# Side-chain variants of a minibinder against an MD-2-related lipid-recognition protein

The target was the MD-2-related lipid-recognition domain-containing protein from Sophophora.

Target sequence: MSKKGLILVLALIRLSEPNSISLDRVKCDKNPRYFRVLNVSLVNNTISADVDLLQTLKTGFRGHIDVQLRLSNAKKFQSLVQTDTDYCDLLSTLKDSLFRRWIKSVSKHSNFMENCPVPASHYVLKNWHIDMGLVPSYLLSGDYRLKAQVYYGKYHSKKQLVLVDCIVEATMRNK

Starting binder sequence: MKKIKSMLEYTEEDKAEIRELAKRVAKRFPDNMEVAIVAAALKVFLANPPLDNSPEAIDKLVKLLREILDEIFS

The predicted pose of the binder on its target:
Amino acid sequence: MSKKGLILVLALIRLSEPNSISLDRVKCDKNPRYFRVLNVSLVNNTISADVDLLQTLKTGFRGHIDVQLRLSNAKKFQSLVQTDTDYCDLLSTLKDSLFRRWIKSVSKHSNFMENCPVPASHYVLKNWHIDMGLVPSYLLSGDYRLKAQVYYGKYHSKKQLVLVDCIVEATMRNK
Amino acid sequence: MKKIKSMLEYTEEDKAEIRELAKRVAKRFPDNMEVAIVAAALKVFLANPPLDNSPEAIDKLVKLLREILDEIFS
Repeated sequence: MSKKGLILVLALIRLSEPNSISLDRVKCDKNPRYFRVLNVSLVNNTISADVDLLQTLKTGFRGHIDVQLRLSNAKKFQSLVQTDTDYCDLLSTLKDSLFRRWIKSVSKHSNFMENCPVPASHYVLKNWHIDMGLVPSYLLSGDYRLKAQVYYGKYHSKKQLVLVDCIVEATMRNK
Repeated sequence: MKKIKSMLEYTEEDKAEIRELAKRVAKRFPDNMEVAIVAAALKVFLANPPLDNSPEAIDKLVKLLREILDEIFS
């Protein structure tokens, strides 16, 4: 294939894609009393995770999600939406919501539990990628940051016991 | 926020709740209606497990939010 032919094909591929998302960074911090291993990696726009949970997570732990956006000419991220709910209720809600397809996609690449309590065990997610069909078409172009915590107690209180704290950063391009 | 059973079927109570949510979102993003629309749509989706997630249902919600926010930003 000639060099000019390859360049043209690559250009046509880009012009035909309506939206694209690029995962830029994933970082997760663990509570070592609950996790021996919590490794999350990002390779070629796919996410893999290796989790060794030391204690069964009984009901009552909560999830906090903060979705943030930074427009291309802005200096700071702005929080679009925050949600804080019982994690087990959130799993049930996601199974019955527009995010149901996300849960099914993750489940195909993992042995993650879709119910509670979450037994002490070894959990693995392998090479999960975001299908563009899973991304809402109304999202604006820009930099996105998702901050997620799993915890016991009350959010931002002295009693809060953080179990997992993750940041996922991505770049969204809509055409 | 009160649970909405379907994105294709908005009662007047549903519309009133969405309008109040949109007012709160508009205060957070007073200079960018498009960002306010996205934020409000995400809040509705996260708070409500709709039985219908078709492109038509999503378009209907976004159109409703645009109408409400256009009035608020006017």

All structures and outcomes described here were predicted by computation, and none was measured in an experiment.

## 1. Glu34 to Gln

Mutating Glu34 to Gln, in the binder's second helix, was predicted to impair binding severely. The glutamate had rested against target Leu140, whereas the variant could not be placed reliably on the target. Since the two side chains are similar in shape, the lost charge may have mattered, although contact with a leucine does not explain why. The starting design remained the running best.

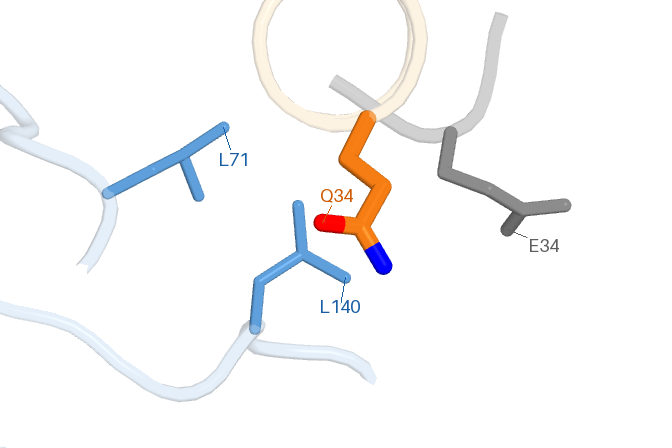
Glu34 to Gln, with the variant laid onto the earlier design's pose, showing the old side chain in gray, the new one in orange and target Leu71 and Leu140 in blue. Only one of the repeated predictions is pictured each time, with dashes for its possible hydrogen bonds; the text counts only contacts that most of the models share.

## 2. Leu46 to Phe

With Leu46 changed to Phe, also in the second helix, the modelled interface improved. Leucine had contacted target Val81 and Phe99, and the ring kept both while reaching Val67 and Thr83. It probably covered this largely nonpolar patch more fully. The design became the running best.

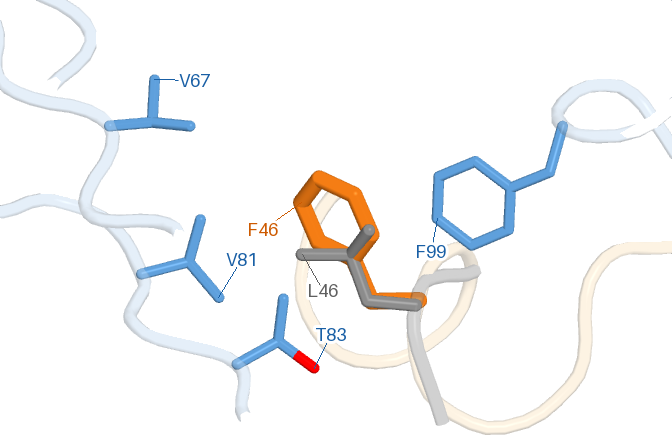
Leu46 to Phe, shown with target Val67, Val81, Thr83 and Phe99.

## 3. Asn53 to Arg

The mutation of Asn53 to Arg, in the loop after the binder's second helix, gave a poorer predicted binder and was not kept. Asparagine had grazed target Leu98, Arg101 and Gly133, and arginine retained only faint contact with Leu98 and Arg101. A longer, positively charged side chain may have been unfavorable so near the target's arginine.

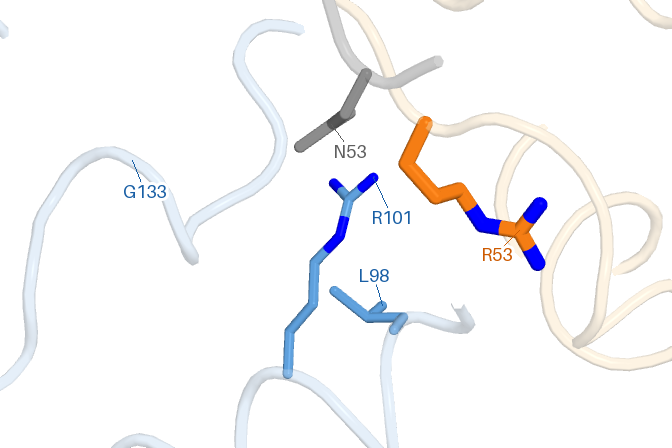
Asn53 to Arg, shown with target Leu98, Arg101 and Gly133.

## 4. Pro50 to Glu

Changing Pro50 to Glu in the same loop was expected to enhance affinity. Proline had brushed target Asp96 and Ser97, while glutamate had no lasting contact with the target. Elsewhere, binder Asn53 gained a hydrogen bond to target Arg101, and binder Arg28 lost its bond to the backbone of target Leu80. The benefit was probably indirect, perhaps because removing the rigid proline let the loop settle differently. This mutation was carried forward.

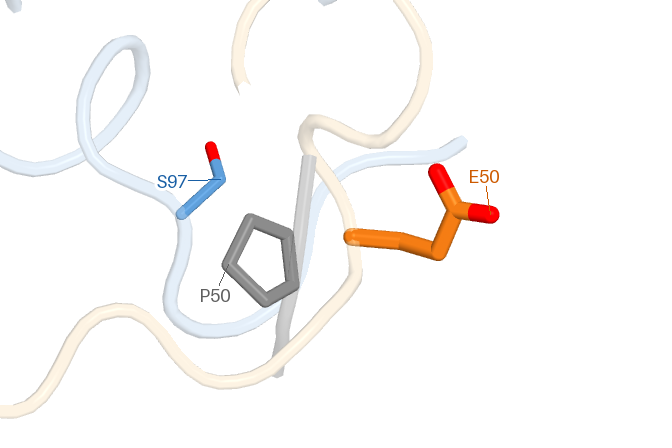
Pro50 to Glu, shown with target Ser97 and with the old binder laid onto the new pose.

## 5. Leu51 to His

The loop mutation Leu51 to His left predicted binding about the same. A glancing contact with target Asp96 gave way to an equally light one with Ser97, suggesting a peripheral position. Binder Asp52 gained a salt bridge to target Arg101 without evident net benefit, and the running best was unchanged.

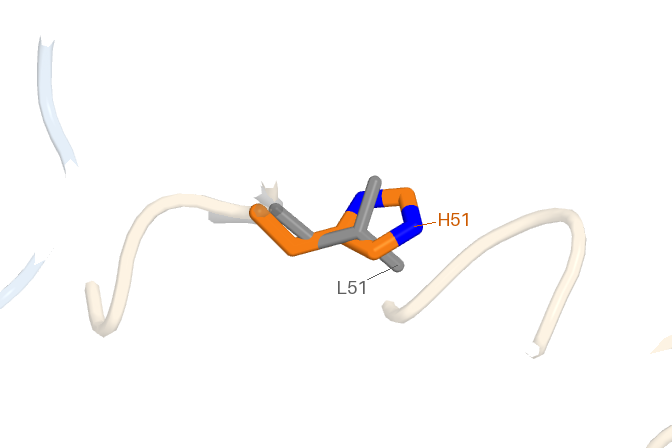
Leu51 to His, with no target residue close enough to be drawn.

## 6. Ala41 to Val

The modelled interface deteriorated on mutating Ala41 to Val in the second helix. Both residues lay against target Tyr138, but with valine present, binder Val38 and Leu42 lost contact with target Leu139. The branched side chain may have held the helix away from this target loop. Alanine was retained.

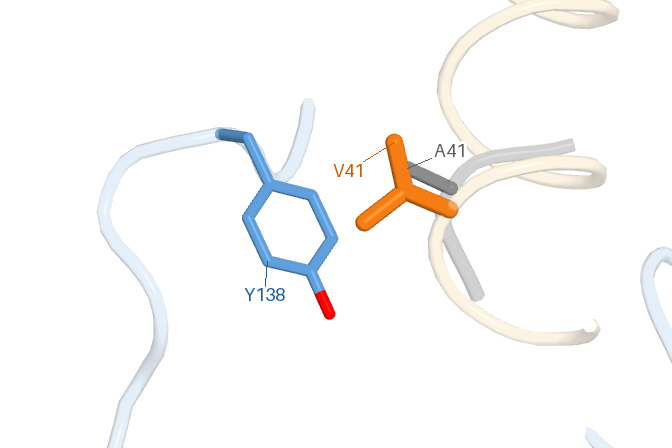
Ala41 to Val, shown with target Tyr138.

## 7. Ala39 to Trp

The design carrying Ala39 to Trp, in the second helix, was expected to be a much weaker binder and was set aside. Alanine had sat against target Leu80, and no dependable binding arrangement emerged with tryptophan. The large indole plausibly could not fit between the helix and the target strand, though no reliable contacts were available to confirm this.

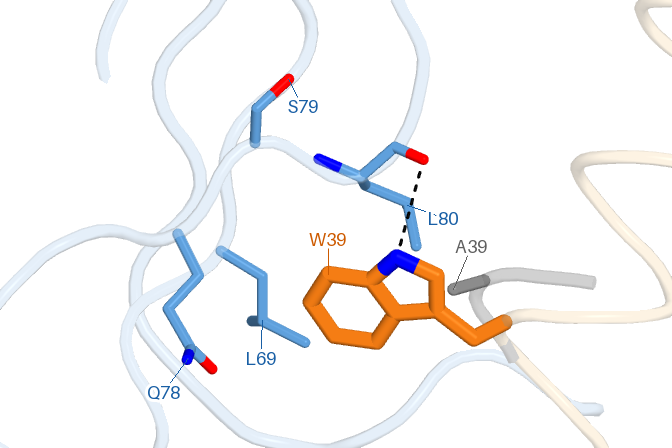
Ala39 to Trp, shown with target Leu69, Gln78, Ser79 and Leu80.

## 8. Ala39 to Gly

At the same position, Ala39 to Gly was expected to reduce affinity. Without the methyl group, only a marginal contact with target Leu80 remained, and glycine also tends to destabilize helices. Taken with the tryptophan design, this suggested a site suited to a small nonpolar side chain. The running best kept its alanine.

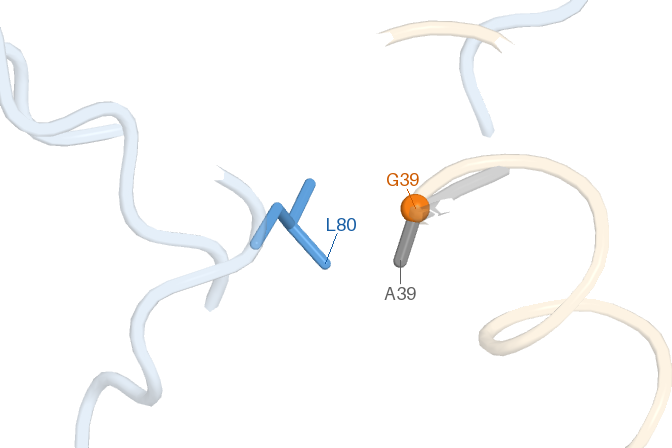
Ala39 to Gly, shown with target Leu80.

## 9. Phe46 to Gln

Mutating Phe46 to Gln in the second helix produced a far poorer predicted binder. The ring's contacts with target Val67, Val81, Thr83 and Phe99 were replaced by hydrogen bonds to Thr83 and the Gln82 backbone. Binder Val38 and Lys43 also lost their packing against target Tyr138 and Val81, respectively, and binder Asn53 lost its bond to target Arg101. The new polar interactions apparently could not compensate for the lost hydrophobic packing, and phenylalanine stayed.

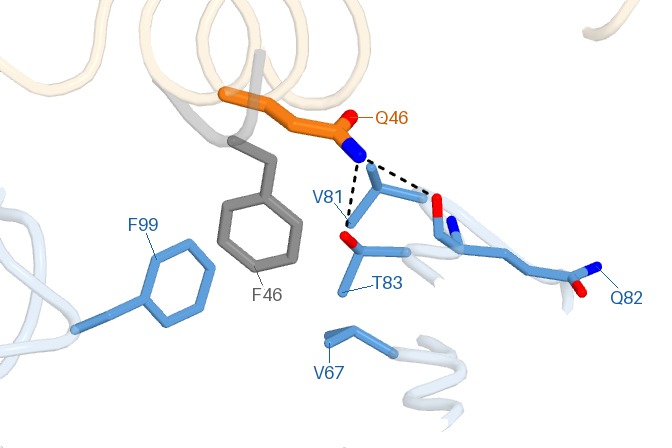
Phe46 to Gln, shown with target Val67, Val81, Gln82, Thr83 and Phe99.

## 10. Asn53 to Trp

The loop mutation Asn53 to Trp was predicted to impair binding greatly and was not adopted. In the running best, asparagine was hydrogen-bonded to target Arg101, whereas tryptophan merely skimmed target Leu98. Binder Phe45 gained contact with target Phe99 but lost Tyr138, and binder Val38 and Leu42 lost target Leu139. Since arginine had also fared worse here, a compact, neutral polar residue seemed to suit the position.

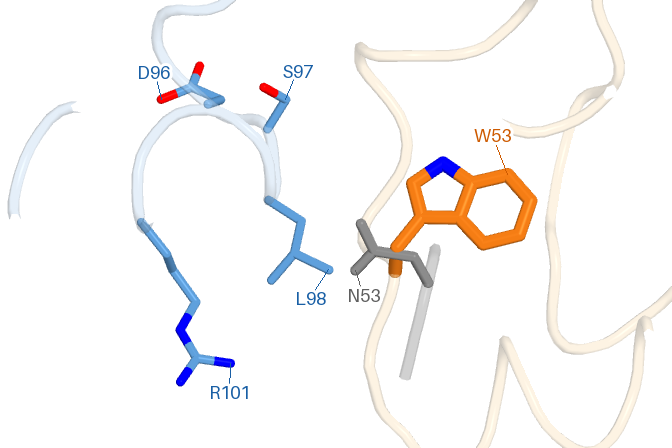
Asn53 to Trp, shown with target Asp96, Ser97, Leu98 and Arg101.

## 11. Leu42 to Phe

A weaker binder was expected from Leu42 to Phe, in the second helix. The ring preserved leucine's contacts with target Leu80, Val81, Tyr138 and Leu139 and added Val67, but binder Val38 lost contact with target Leu139. Extra bulk at an already well-surrounded position may have disturbed the neighboring packing. Leucine remained in the running best.

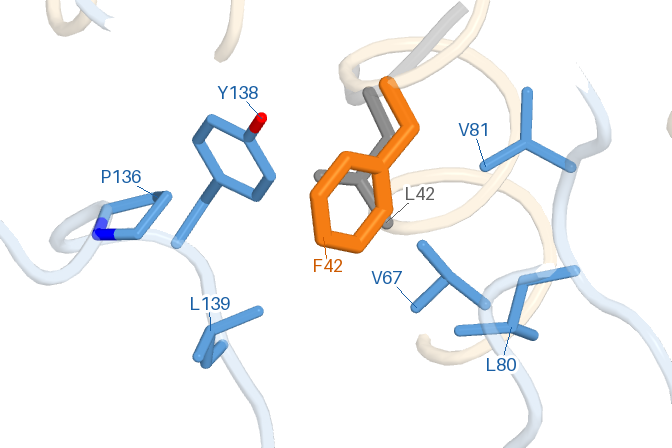
Leu42 to Phe, shown with target Val67, Leu80, Val81, Pro136, Tyr138 and Leu139.

## 12. Phe45 to Gln

Changing Phe45 to Gln in the second helix was predicted to improve binding. Phenylalanine had leaned against target Tyr138, and glutamine maintained that contact while adding a hydrogen bond to it. The backbone of binder Leu42 also bonded to this tyrosine, binder Phe46 reached target Leu98, and binder Pro49 formed a backbone-to-backbone hydrogen bond with that leucine. Tyrosine offers a hydroxyl as well as a ring, so a slimmer polar neighbor may have complemented it better and allowed a closer fit nearby. This design became the running best.

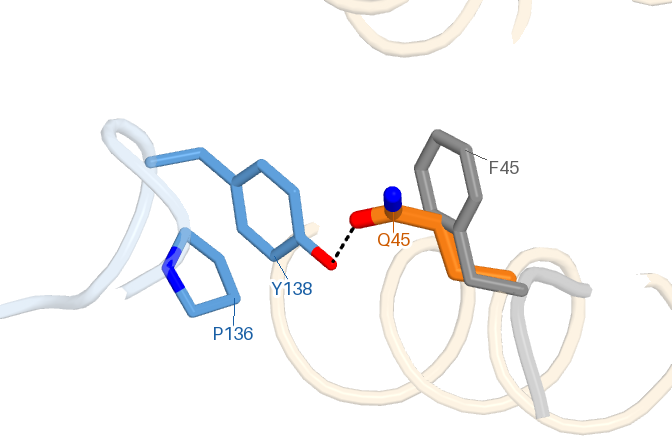
Phe45 to Gln, shown with target Pro136 and Tyr138.

## 13. Phe29 to Leu

Predicted affinity was essentially unchanged by Phe29 to Leu, in the loop after the binder's first helix. Leucine kept the ring's contact with target Gln78 but not with Leu80. Binder Arg28 regained its hydrogen bond to the target Leu80 backbone, while binder Phe46 lost contact with target Val67. These shifts may have offset one another, and the mutation was not carried forward.

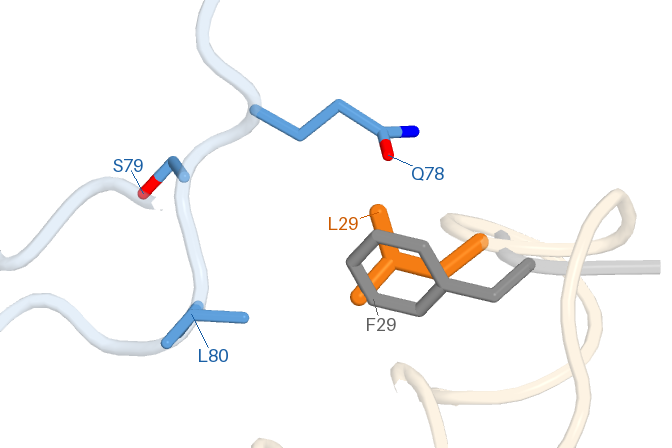
Phe29 to Leu, shown with target Gln78, Ser79 and Leu80.

## 14. Phe29 to Tyr

The design with Phe29 to Tyr was a comparable predicted binder to the running best and did not replace it. Tyrosine preserved the packing against target Gln78 and Leu80 and added a hydrogen bond to the Ser79 backbone. That bond may only have repaid the cost of taking the hydroxyl out of water.

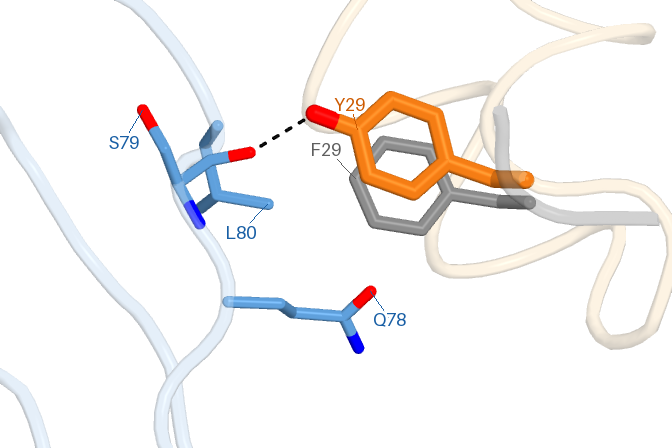
Phe29 to Tyr, shown with target Gln78, Ser79 and Leu80.

## 15. Phe46 to Val

Mutating Phe46 to Val made little difference to expected affinity, and phenylalanine was retained. Valine still met target Val81 and Thr83 but no longer reached Val67, Leu98 or Phe99. The contacts did not explain why this loss was tolerated when phenylalanine had outperformed leucine, although the binder had since changed at positions 45 and 50. Given the outcome with glutamine, nonpolar character seemed to matter more than size at position 46.

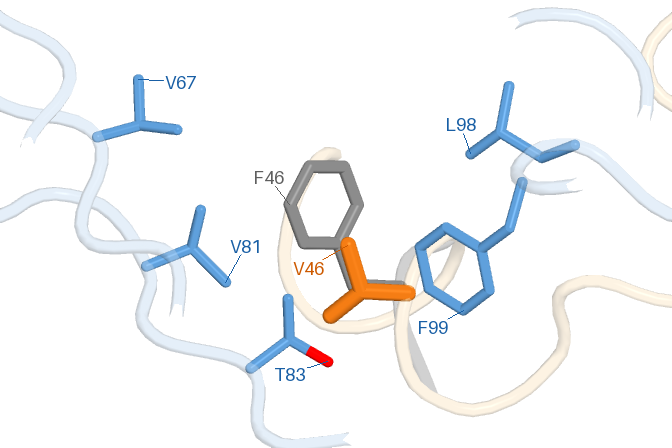
Phe46 to Val, shown with target Val67, Val81, Thr83, Leu98 and Phe99.

## 16. Arg28 to Gln

The modelled interface fared about equally well after Arg28 to Gln, in the binder's first helix. Either side chain formed a hydrogen bond to the backbone of target Ser79, suggesting that the positive charge was dispensable. Binder Lys43 gained a bond to the target Leu80 backbone, but the running best stood.

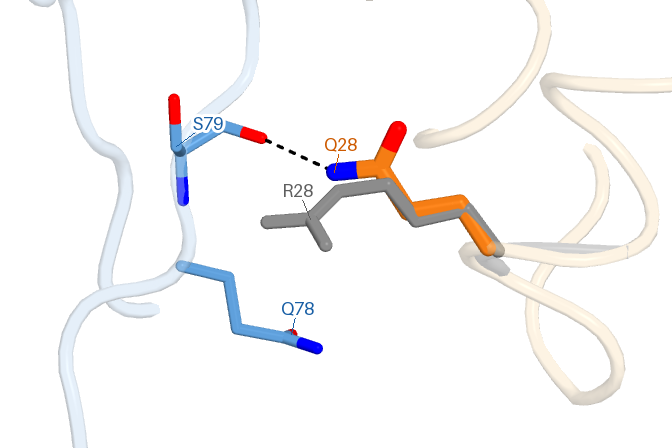
Arg28 to Gln, shown with target Gln78 and Ser79.

## The final design and the target's preferences

The best design overall was design 12, which combined Leu46 to Phe, Pro50 to Glu and Phe45 to Gln. It was expected to be a much stronger binder than the starting design, and its interface was predicted with confidence.

Final binder sequence: MKKIKSMLEYTEEDKAEIRELAKRVAKRFPDNMEVAIVAAALKVQFANPELDNSPEAIDKLVKLLREILDEIFS

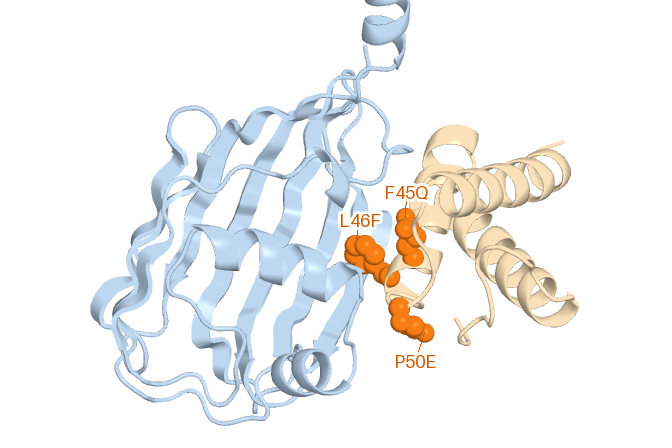
The whole final complex, with the target in pale blue, the binder in pale orange and the side chains that differ from the start as orange spheres.

The binder's second helix carried most of the modelled interface, spanning the target strand at Leu80 and Val81 and the target loop from Tyr138 to Leu140. Binder Val35, Val38 and Lys43 contributed to this face, while Ile58 and Val62 of the third helix helped enclose target Tyr138, though none of these was varied.

Along the second helix, the predictions favored glutamate at position 34, alanine at 39 and 41, and leucine at 42. They also favored glutamine at 45, able to hydrogen-bond to target Tyr138, and a nonpolar residue such as phenylalanine or valine at 46, facing target Val81 and Thr83. In the following binder loop they preferred glutamate to proline at 50, and asparagine at 53 as a partner for target Arg101. Binder positions 28, 29 and 51 tolerated the mutations tried. The predictions argued against added bulk at binder positions 39, 41, 42 and 53, glycine at 39, and glutamine at 34 or 46.